Designing a minibinder against an Acaryochloris ferredoxin

The starting design is an 81-residue helical minibinder that meets its target, a 2Fe-2S ferredoxin from Acaryochloris, through its first two helices and the loop between them.

Target sequence: MGYDVTLVNEATGEENTIFVSEDEFIYDAAELEGIELPASCRSGSCITCVSKVVNGDVEHDHSILSDAEEDAGFMLTCCAYARSNCTILVNQEDELLDFSTVA

Starting design: SLKNPLQLAFNYEILIEAAIYRKPKVAIIFAEMMYEAVKLIKDKREKKRYFDMIREFLTTLAENFPNEVKKEVDELLKKIN

Backbone model:
Amino acid sequence: MGYDVTLVNEATGEENTIFVSEDEFIYDAAELEGIELPASCRSGSCITCVSKVVNGDVEHDHSILSDAEEDAGFMLTCCAYARSNCTILVNQEDELLDFSTVA
Amino acid sequence: SLKNPLQLAFNYEILIEAAIYRKPKVAIIFAEMMYEAVKLIKDKREKKRYFDMIREFLTTLAENFPNEVKKEVDELLKKIN
Repeated sequence: MGYDVTLVNEATGEENTIFVSEDEFIYDAAELEGIELPASCRSGSCITCVSKVVNGDVEHDHSILSDAEEDAGFMLTCCAYARSNCTILVNQEDELLDFSTVA
Repeated sequence: SLKNPLQLAFNYEILIEAAIYRKPKVAIIFAEMMYEAVKLIKDKREKKRYFDMIREFLTTLAENFPNEVKKEVDELLKKIN
């Protein structure tokens, strides 16, 4: 089983919809489809892969994000599963940094 | 929430590392937040380790951005020292 995940890059205007199995990370599914997402670590210990879910549900295997950051929709594609069809804004590192300066 | 100052210090460390070479004014804000979390650490050895880490971040900021954040760096160093 799995879900359709739409990855939106607002800076370039690119949109890609991929199928993500329930038991695979969104990053890995994108990589298999030839879509390169930002990453630096490979374990969820940095925020390079941070994105923002604007519609739908995701679930982290583990996360360094605060509760406030996750409640605002921030998520780590390298360690998150899809739990519904969802729309995700990629490349949200600067947005997370700005959000977290006031939290 | 309040909770675990070691976890907060670690989360701010990650945010500083992401900002330190690109957004020095943001990195200073996170360094100040880290300072407030580290003050709550009970273990004197861990508290010192994290204060030393904040000093290293501040030194890096002053060295790489001397005209942008020097005042903020100096002010936070006074609080730590």

On binder helix 1, I14 rests against the target's loop residues C46 and I64, and A18 against target I47 and L97. In the binder's loop, R22 forms salt bridges with target E93 and D94, while K23 lies against target D94 and pairs with D98. On binder helix 2, V26, I29, F30 and M33 gather around target T101, with F30 also reaching target L97 and S100.

Every structure and binding outcome here comes from computation, with nothing measured. Each mutant is made from the baseline, the best design so far, and compared with it.

1. K23S/M33F is predicted to weaken binding greatly. The mutant has no reliable placement on the target, so its contacts are unknown. Serine cannot replace the lysine's salt bridge to target D98, and a rigid ring may fit poorly beside target T101, but either could be responsible.

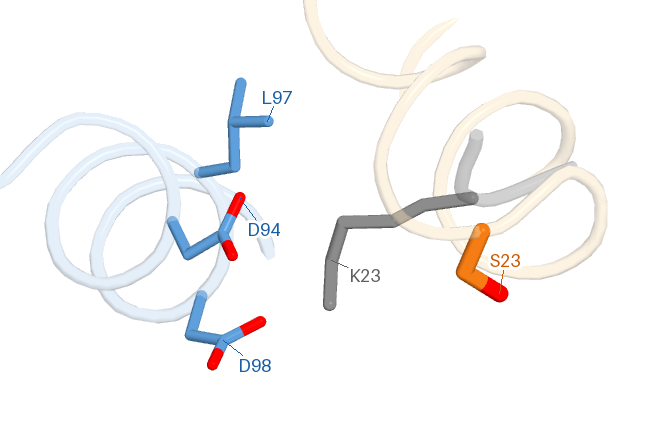
K23S overlaid on the earlier design's pose near target D94, L97 and D98, with the old side chain gray, the new one orange and target residues blue. Only one of the repeated predictions is pictured each time, with dashes for its possible hydrogen bonds; a bond that most other predictions lack is treated as absent in the text.

2. A18L/F30Q is a much poorer predicted binder. It yields no dependable pose. Leucine may crowd the spot alanine occupies against target I47 and L97, while glutamine puts a polar group where phenylalanine covered target L97.

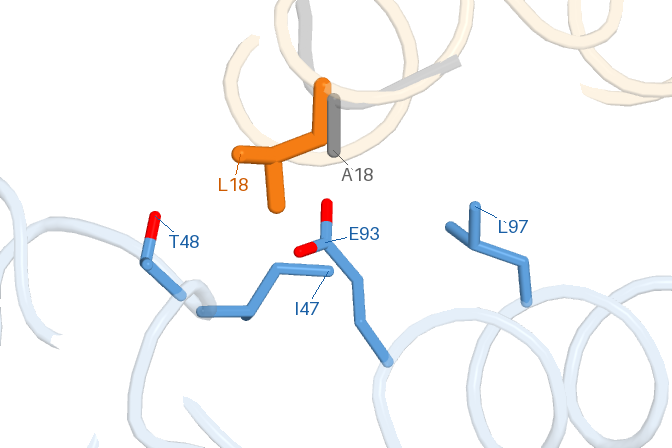
A18L overlaid on the earlier design's pose, near target I47, T48, E93 and L97.

3. N11R/V26T is predicted to strengthen binding greatly and becomes the baseline. On helix 1, asparagine only grazed target I64, whereas arginine hydrogen-bonds to that residue's backbone and forms a salt bridge with target E69. Threonine loosens the contact with target T101, and binder K23 gains target L97. Arginine's reach and charge are the likelier source of the gain, though the substitutions are not tested separately.

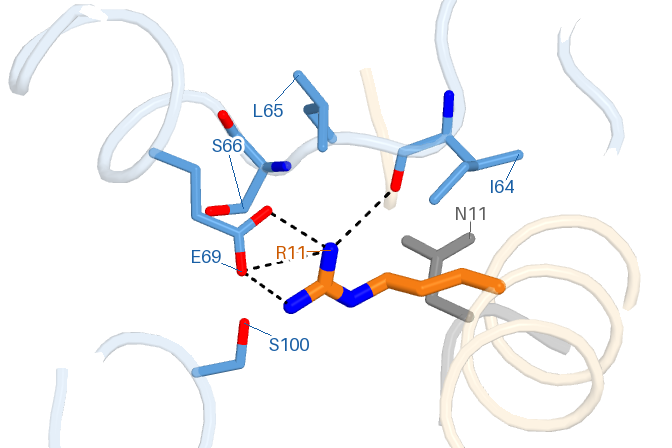
N11R with target I64, L65, S66 and E69.

4. With L15I/R22E, predicted affinity decreases sharply. Isoleucine gives up leucine's packing on target I47 and only brushes L97. Glutamate loses both salt bridges and may be repelled by target E93 and D94. Binder A18 and K23 also lose target L97, although K23 gains a salt bridge to target D94.

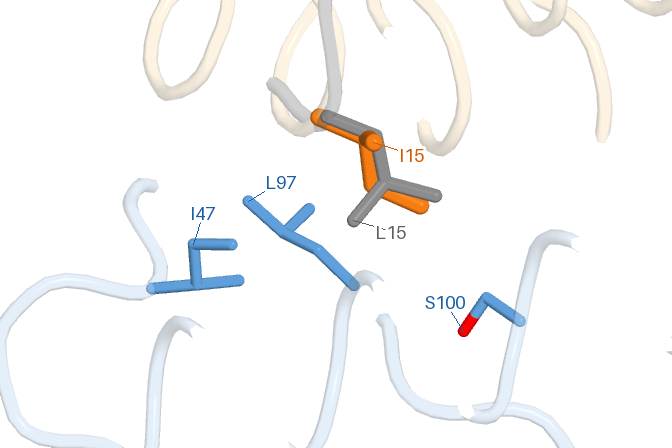
L15I with target I47, L97 and S100.

5. R22K/F30L is a better predicted binder, and both substitutions are kept. Lysine preserves the salt bridges to target E93 and D94. Leucine retains only target T101, but binder L15, A19 and T26 now all pack against target L97. Removing the ring may let these neighbors settle closer.

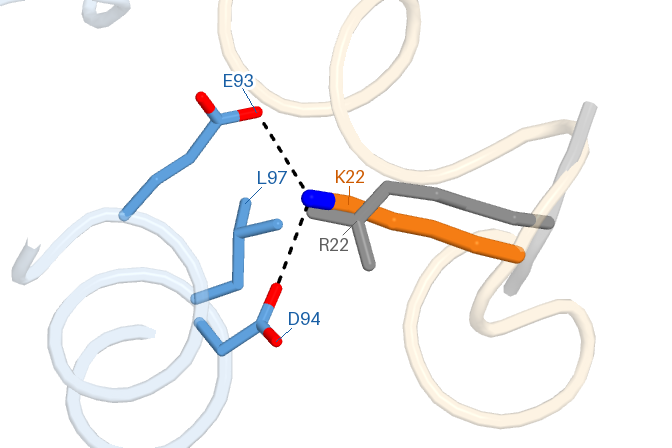
R22K with target E93, D94 and L97.

6. F10G/I14M is expected to hurt binding badly. No trustworthy pose emerges. In the baseline, binder F10 covers target I64, and binder I14 sits on target S45 and C46. Glycine removes a hydrophobic side chain and tends to destabilize helices, while methionine is more flexible than isoleucine, so both could loosen this patch.

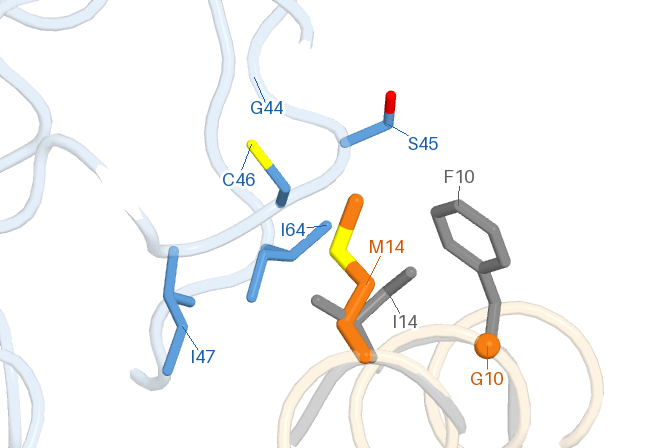
I14M and F10G overlaid on the earlier design's pose, near target S45, C46, I47 and I64.

7. For L2I/A18F, the predicted effect is negative. Near the binder's N-terminus, a light contact with target residues 63 to 66 shrinks to S66 alone. Phenylalanine keeps target I47 and adds C46, T48 and E93, but loses L97. Touching more residues need not mean fitting better.

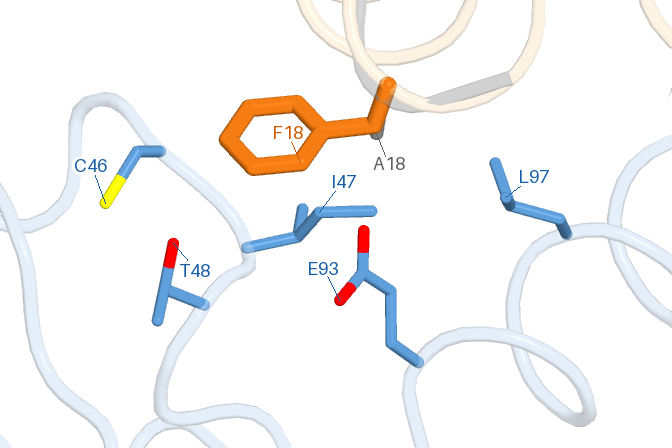
A18F with target C46, I47, T48, E93 and L97.

8. K23H/M33L is predicted to weaken binding substantially. Histidine, shorter and mostly neutral, trades lysine's contact with target L97 and salt bridge to D98 for a hydrogen bond to target D94. Leucine leaves target T101 and just skims S100, and binder T26 loses target L97. As in mutant 1, positions 23 and 33 share the suspicion.

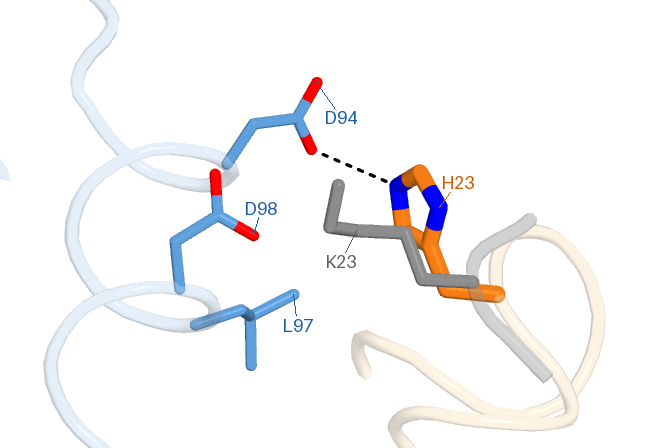
K23H with target D94, L97 and D98.

9. Predicted affinity decreases steeply with L2E/I14H. The mutant cannot be placed with confidence. A polar ring may suit target S45 and C46 less well than isoleucine does, and the glutamate adds negative charge near an already acidic target.

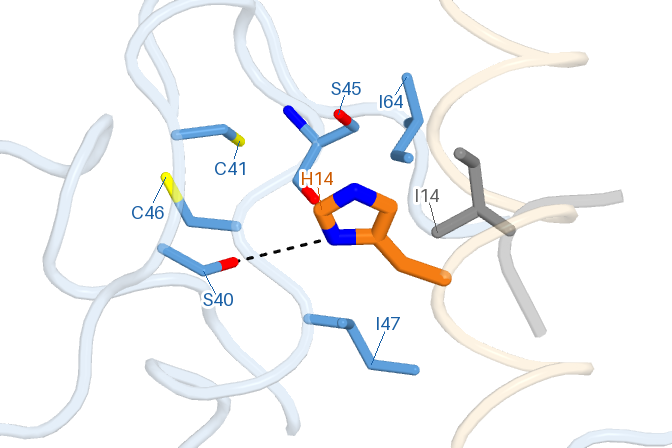
I14H with target S45, C46, I47 and I64.

10. L2R/K22V leaves predicted binding about the same, and the baseline stays. Neither new side chain holds a steady contact, so the salt bridges to target E93 and D94 are gone. Binder K3, however, now packs against target I64 and hydrogen-bonds to the backbone of target L65. Either this compensates or those salt bridges contribute little.

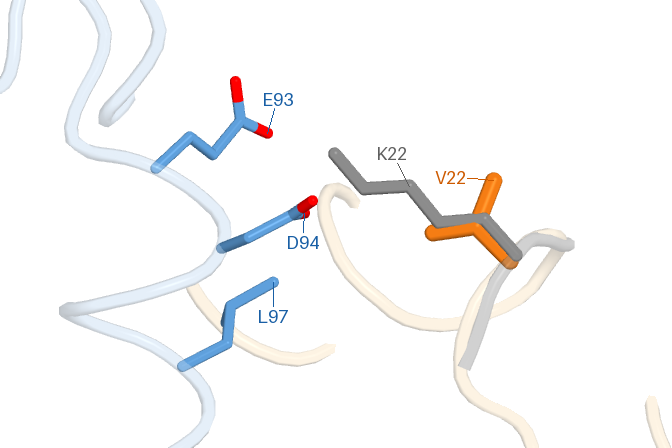
K22V with target E93, D94 and L97.

11. F10K/I14E is a far poorer predicted binder. No convincing pose is found. Two charged side chains replace the hydrophobic pair covering target S45, C46 and I64, and burying them there would probably be costly.

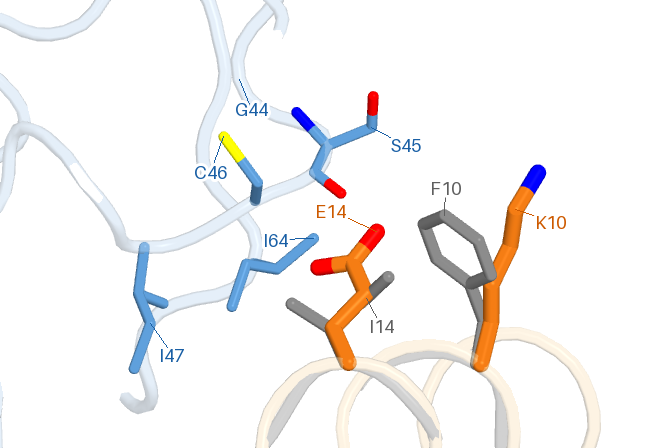
I14E and F10K overlaid on the earlier design's pose, near target S45, C46, I47 and I64.

12. L2M/T26V is expected to help binding and becomes the new baseline. The restored valine packs against both target L97 and T101, where threonine held only L97. Methionine merely brushes target D67, but binder K3 makes the contacts with target I64 and L65 seen in mutant 10, and binder R11 adds target S66. The gain could come from either site.

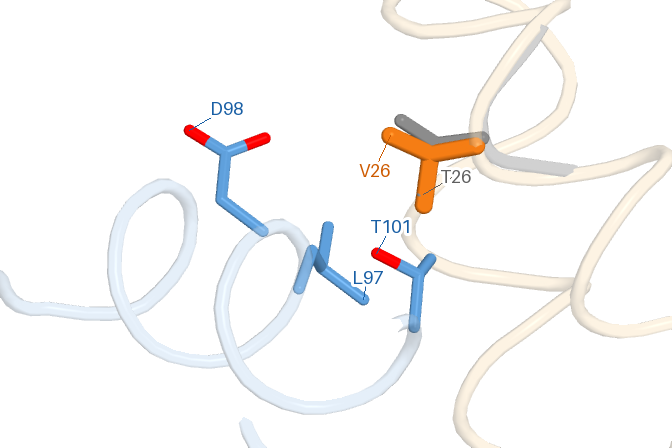
T26V with target L97, D98 and T101.

13. The predicted effect of F10M/L15V is strongly negative. Methionine holds neither of phenylalanine's partners, target S45 and I64, and the shorter valine keeps target I47 but not L97. The new contacts of binder K3 and R11 vanish too. Hydrophobicity alone seems insufficient without the right shape and reach.

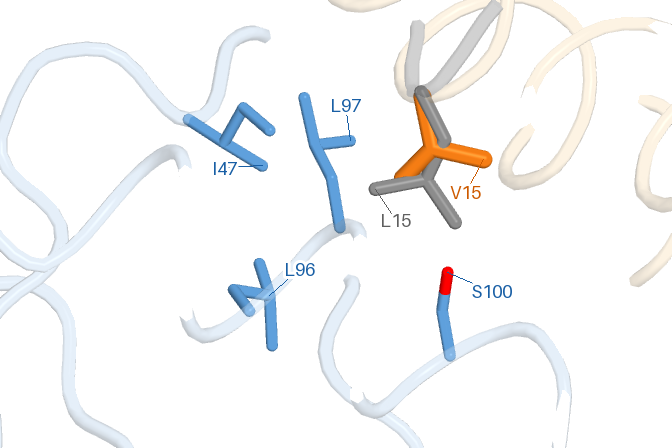
L15V with target I47, L96, L97 and S100.

14. V26N/T59S makes little difference to predicted affinity and is not kept. Asparagine still packs against target T101 and hydrogen-bonds to it, to target D98 and to the backbone of target L97. These bonds may simply offset the lost hydrophobic contact with L97. Position 59, on binder helix 3, has no lasting target contact before or after.

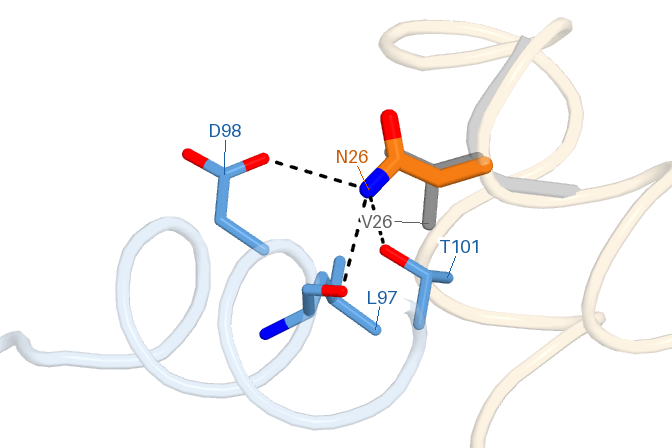
V26N with target L97, D98 and T101.

15. R11N/M33Q is expected to hurt binding severely. Asparagine packs against target I64 and keeps the backbone hydrogen bond, but loses target S66 and the salt bridge to E69. Glutamine only grazes target S100 and T101, and binder K3 lets go. This fits mutant 3 in suggesting that arginine's charge matters, though position 33 may contribute.

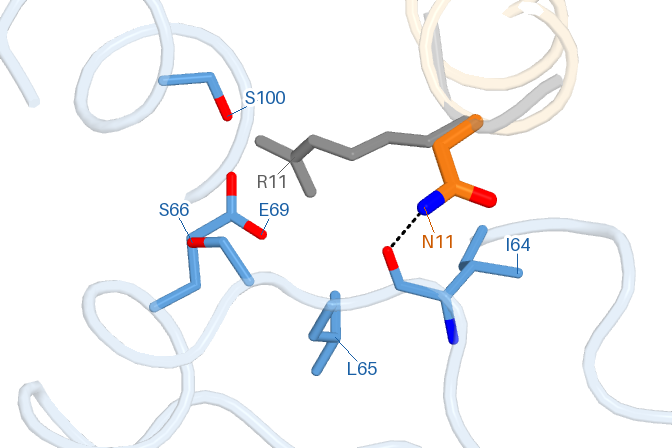
R11N with target I64, L65, S66 and E69.

16. With A19V/K22R, predicted affinity decreases greatly. Valine still touches target L97, arginine still pairs with target E93 and D94, and binder K23 gains a salt bridge to that D94. The losses lie elsewhere: binder A18, K3 and R11 lose their packing on target L97, I64 and S66, respectively. Added bulk may shift helix 1, but the contacts do not clearly explain so large a drop.

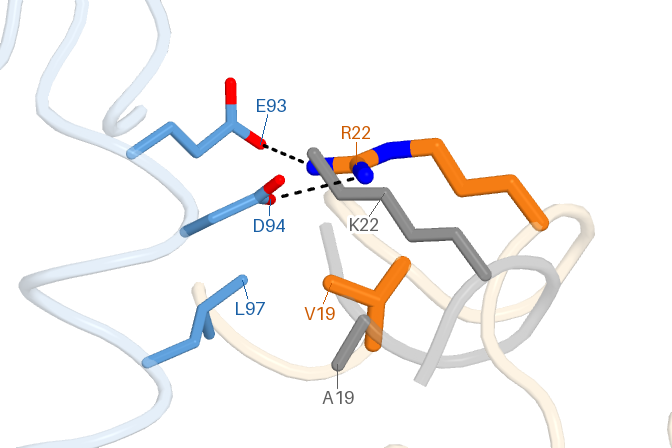
K22R and A19V with target E93, D94 and L97.

17. R11E/A19S is predicted to weaken binding drastically. Its pose is too uncertain to read. Glutamate would face target E69 with a like charge, and serine would bring a hydroxyl to the hydrophobic side chain of target L97.

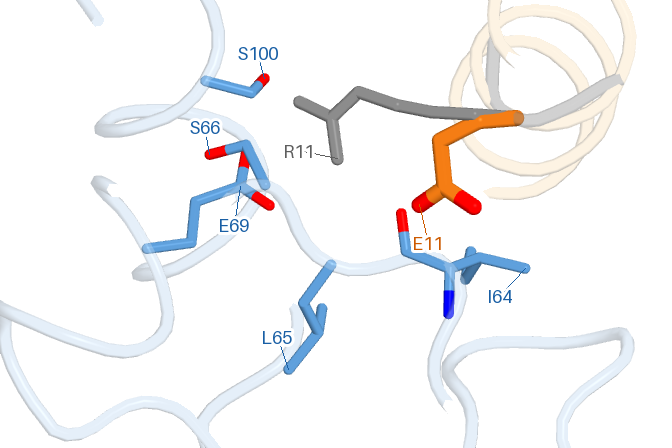
R11E overlaid on the earlier design's pose, near target I64, L65, S66 and E69.

18. R11H/A19L is a much poorer predicted binder. No reliable pose results. Histidine lacks the length and dependable charge that arginine offers target E69, and leucine may be too large for alanine's place against target L97.

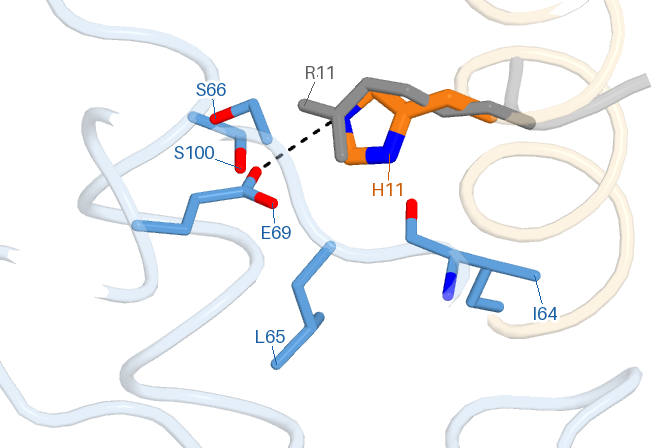
R11H with target I64, L65, S66 and E69.

19. For R11M/K23R, the predicted effect is large and negative. The mutant cannot be confidently positioned. Methionine is long but cannot form a salt bridge with target E69. Arginine at 23 preserves the charge facing target D98, which makes position 11 the likelier cause, although a poorer fit at 23 remains possible.

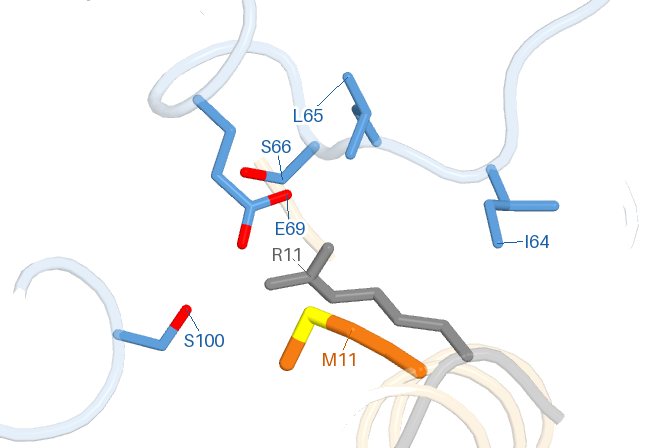
R11M with target I64, L65, S66 and E69.

The best design overall is mutant 12, a far better predicted binder than the start, with a confidently modelled interface. It carries L2M/N11R/R22K/F30L, with position 26 back to valine.

Final design: SMKNPLQLAFRYEILIEAAIYKKPKVAIILAEMMYEAVKLIKDKREKKRYFDMIREFLTTLAENFPNEVKKEVDELLKKIN

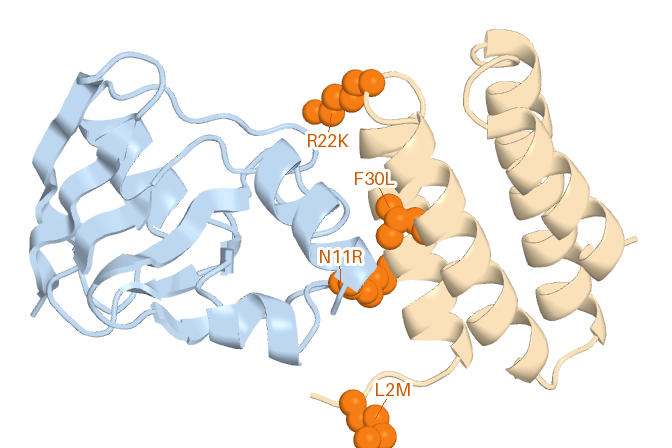
The whole final complex, with the target pale blue, the binder pale orange and side chains that differ from the start as orange spheres.

Since every mutant changes two residues, preferences at single positions are inferences. On binder helix 1, the predictions favor arginine at 11, bridging the backbone of target I64 and the charge of target E69, with binder K3 holding the same target loop. They favor hydrophobic F10 and I14 over target S45, C46 and I64, leucine at 15 to span target I47 and L97, and small alanines at 18 and 19.

In the binder's loop, they favor lysines facing the target's acidic E93, D94 and D98, with position 23 apparently less forgiving than 22. On binder helix 2, they favor V26, I29, L30 and M33 around target T101, although 26 also tolerates asparagine and 29 is never varied.

The predictions argue against acidic residues at binder positions 11 and 22, polar or charged ones at 10 and 14, extra bulk at 18 and 19, and substitutions that pull the binder away from target L97.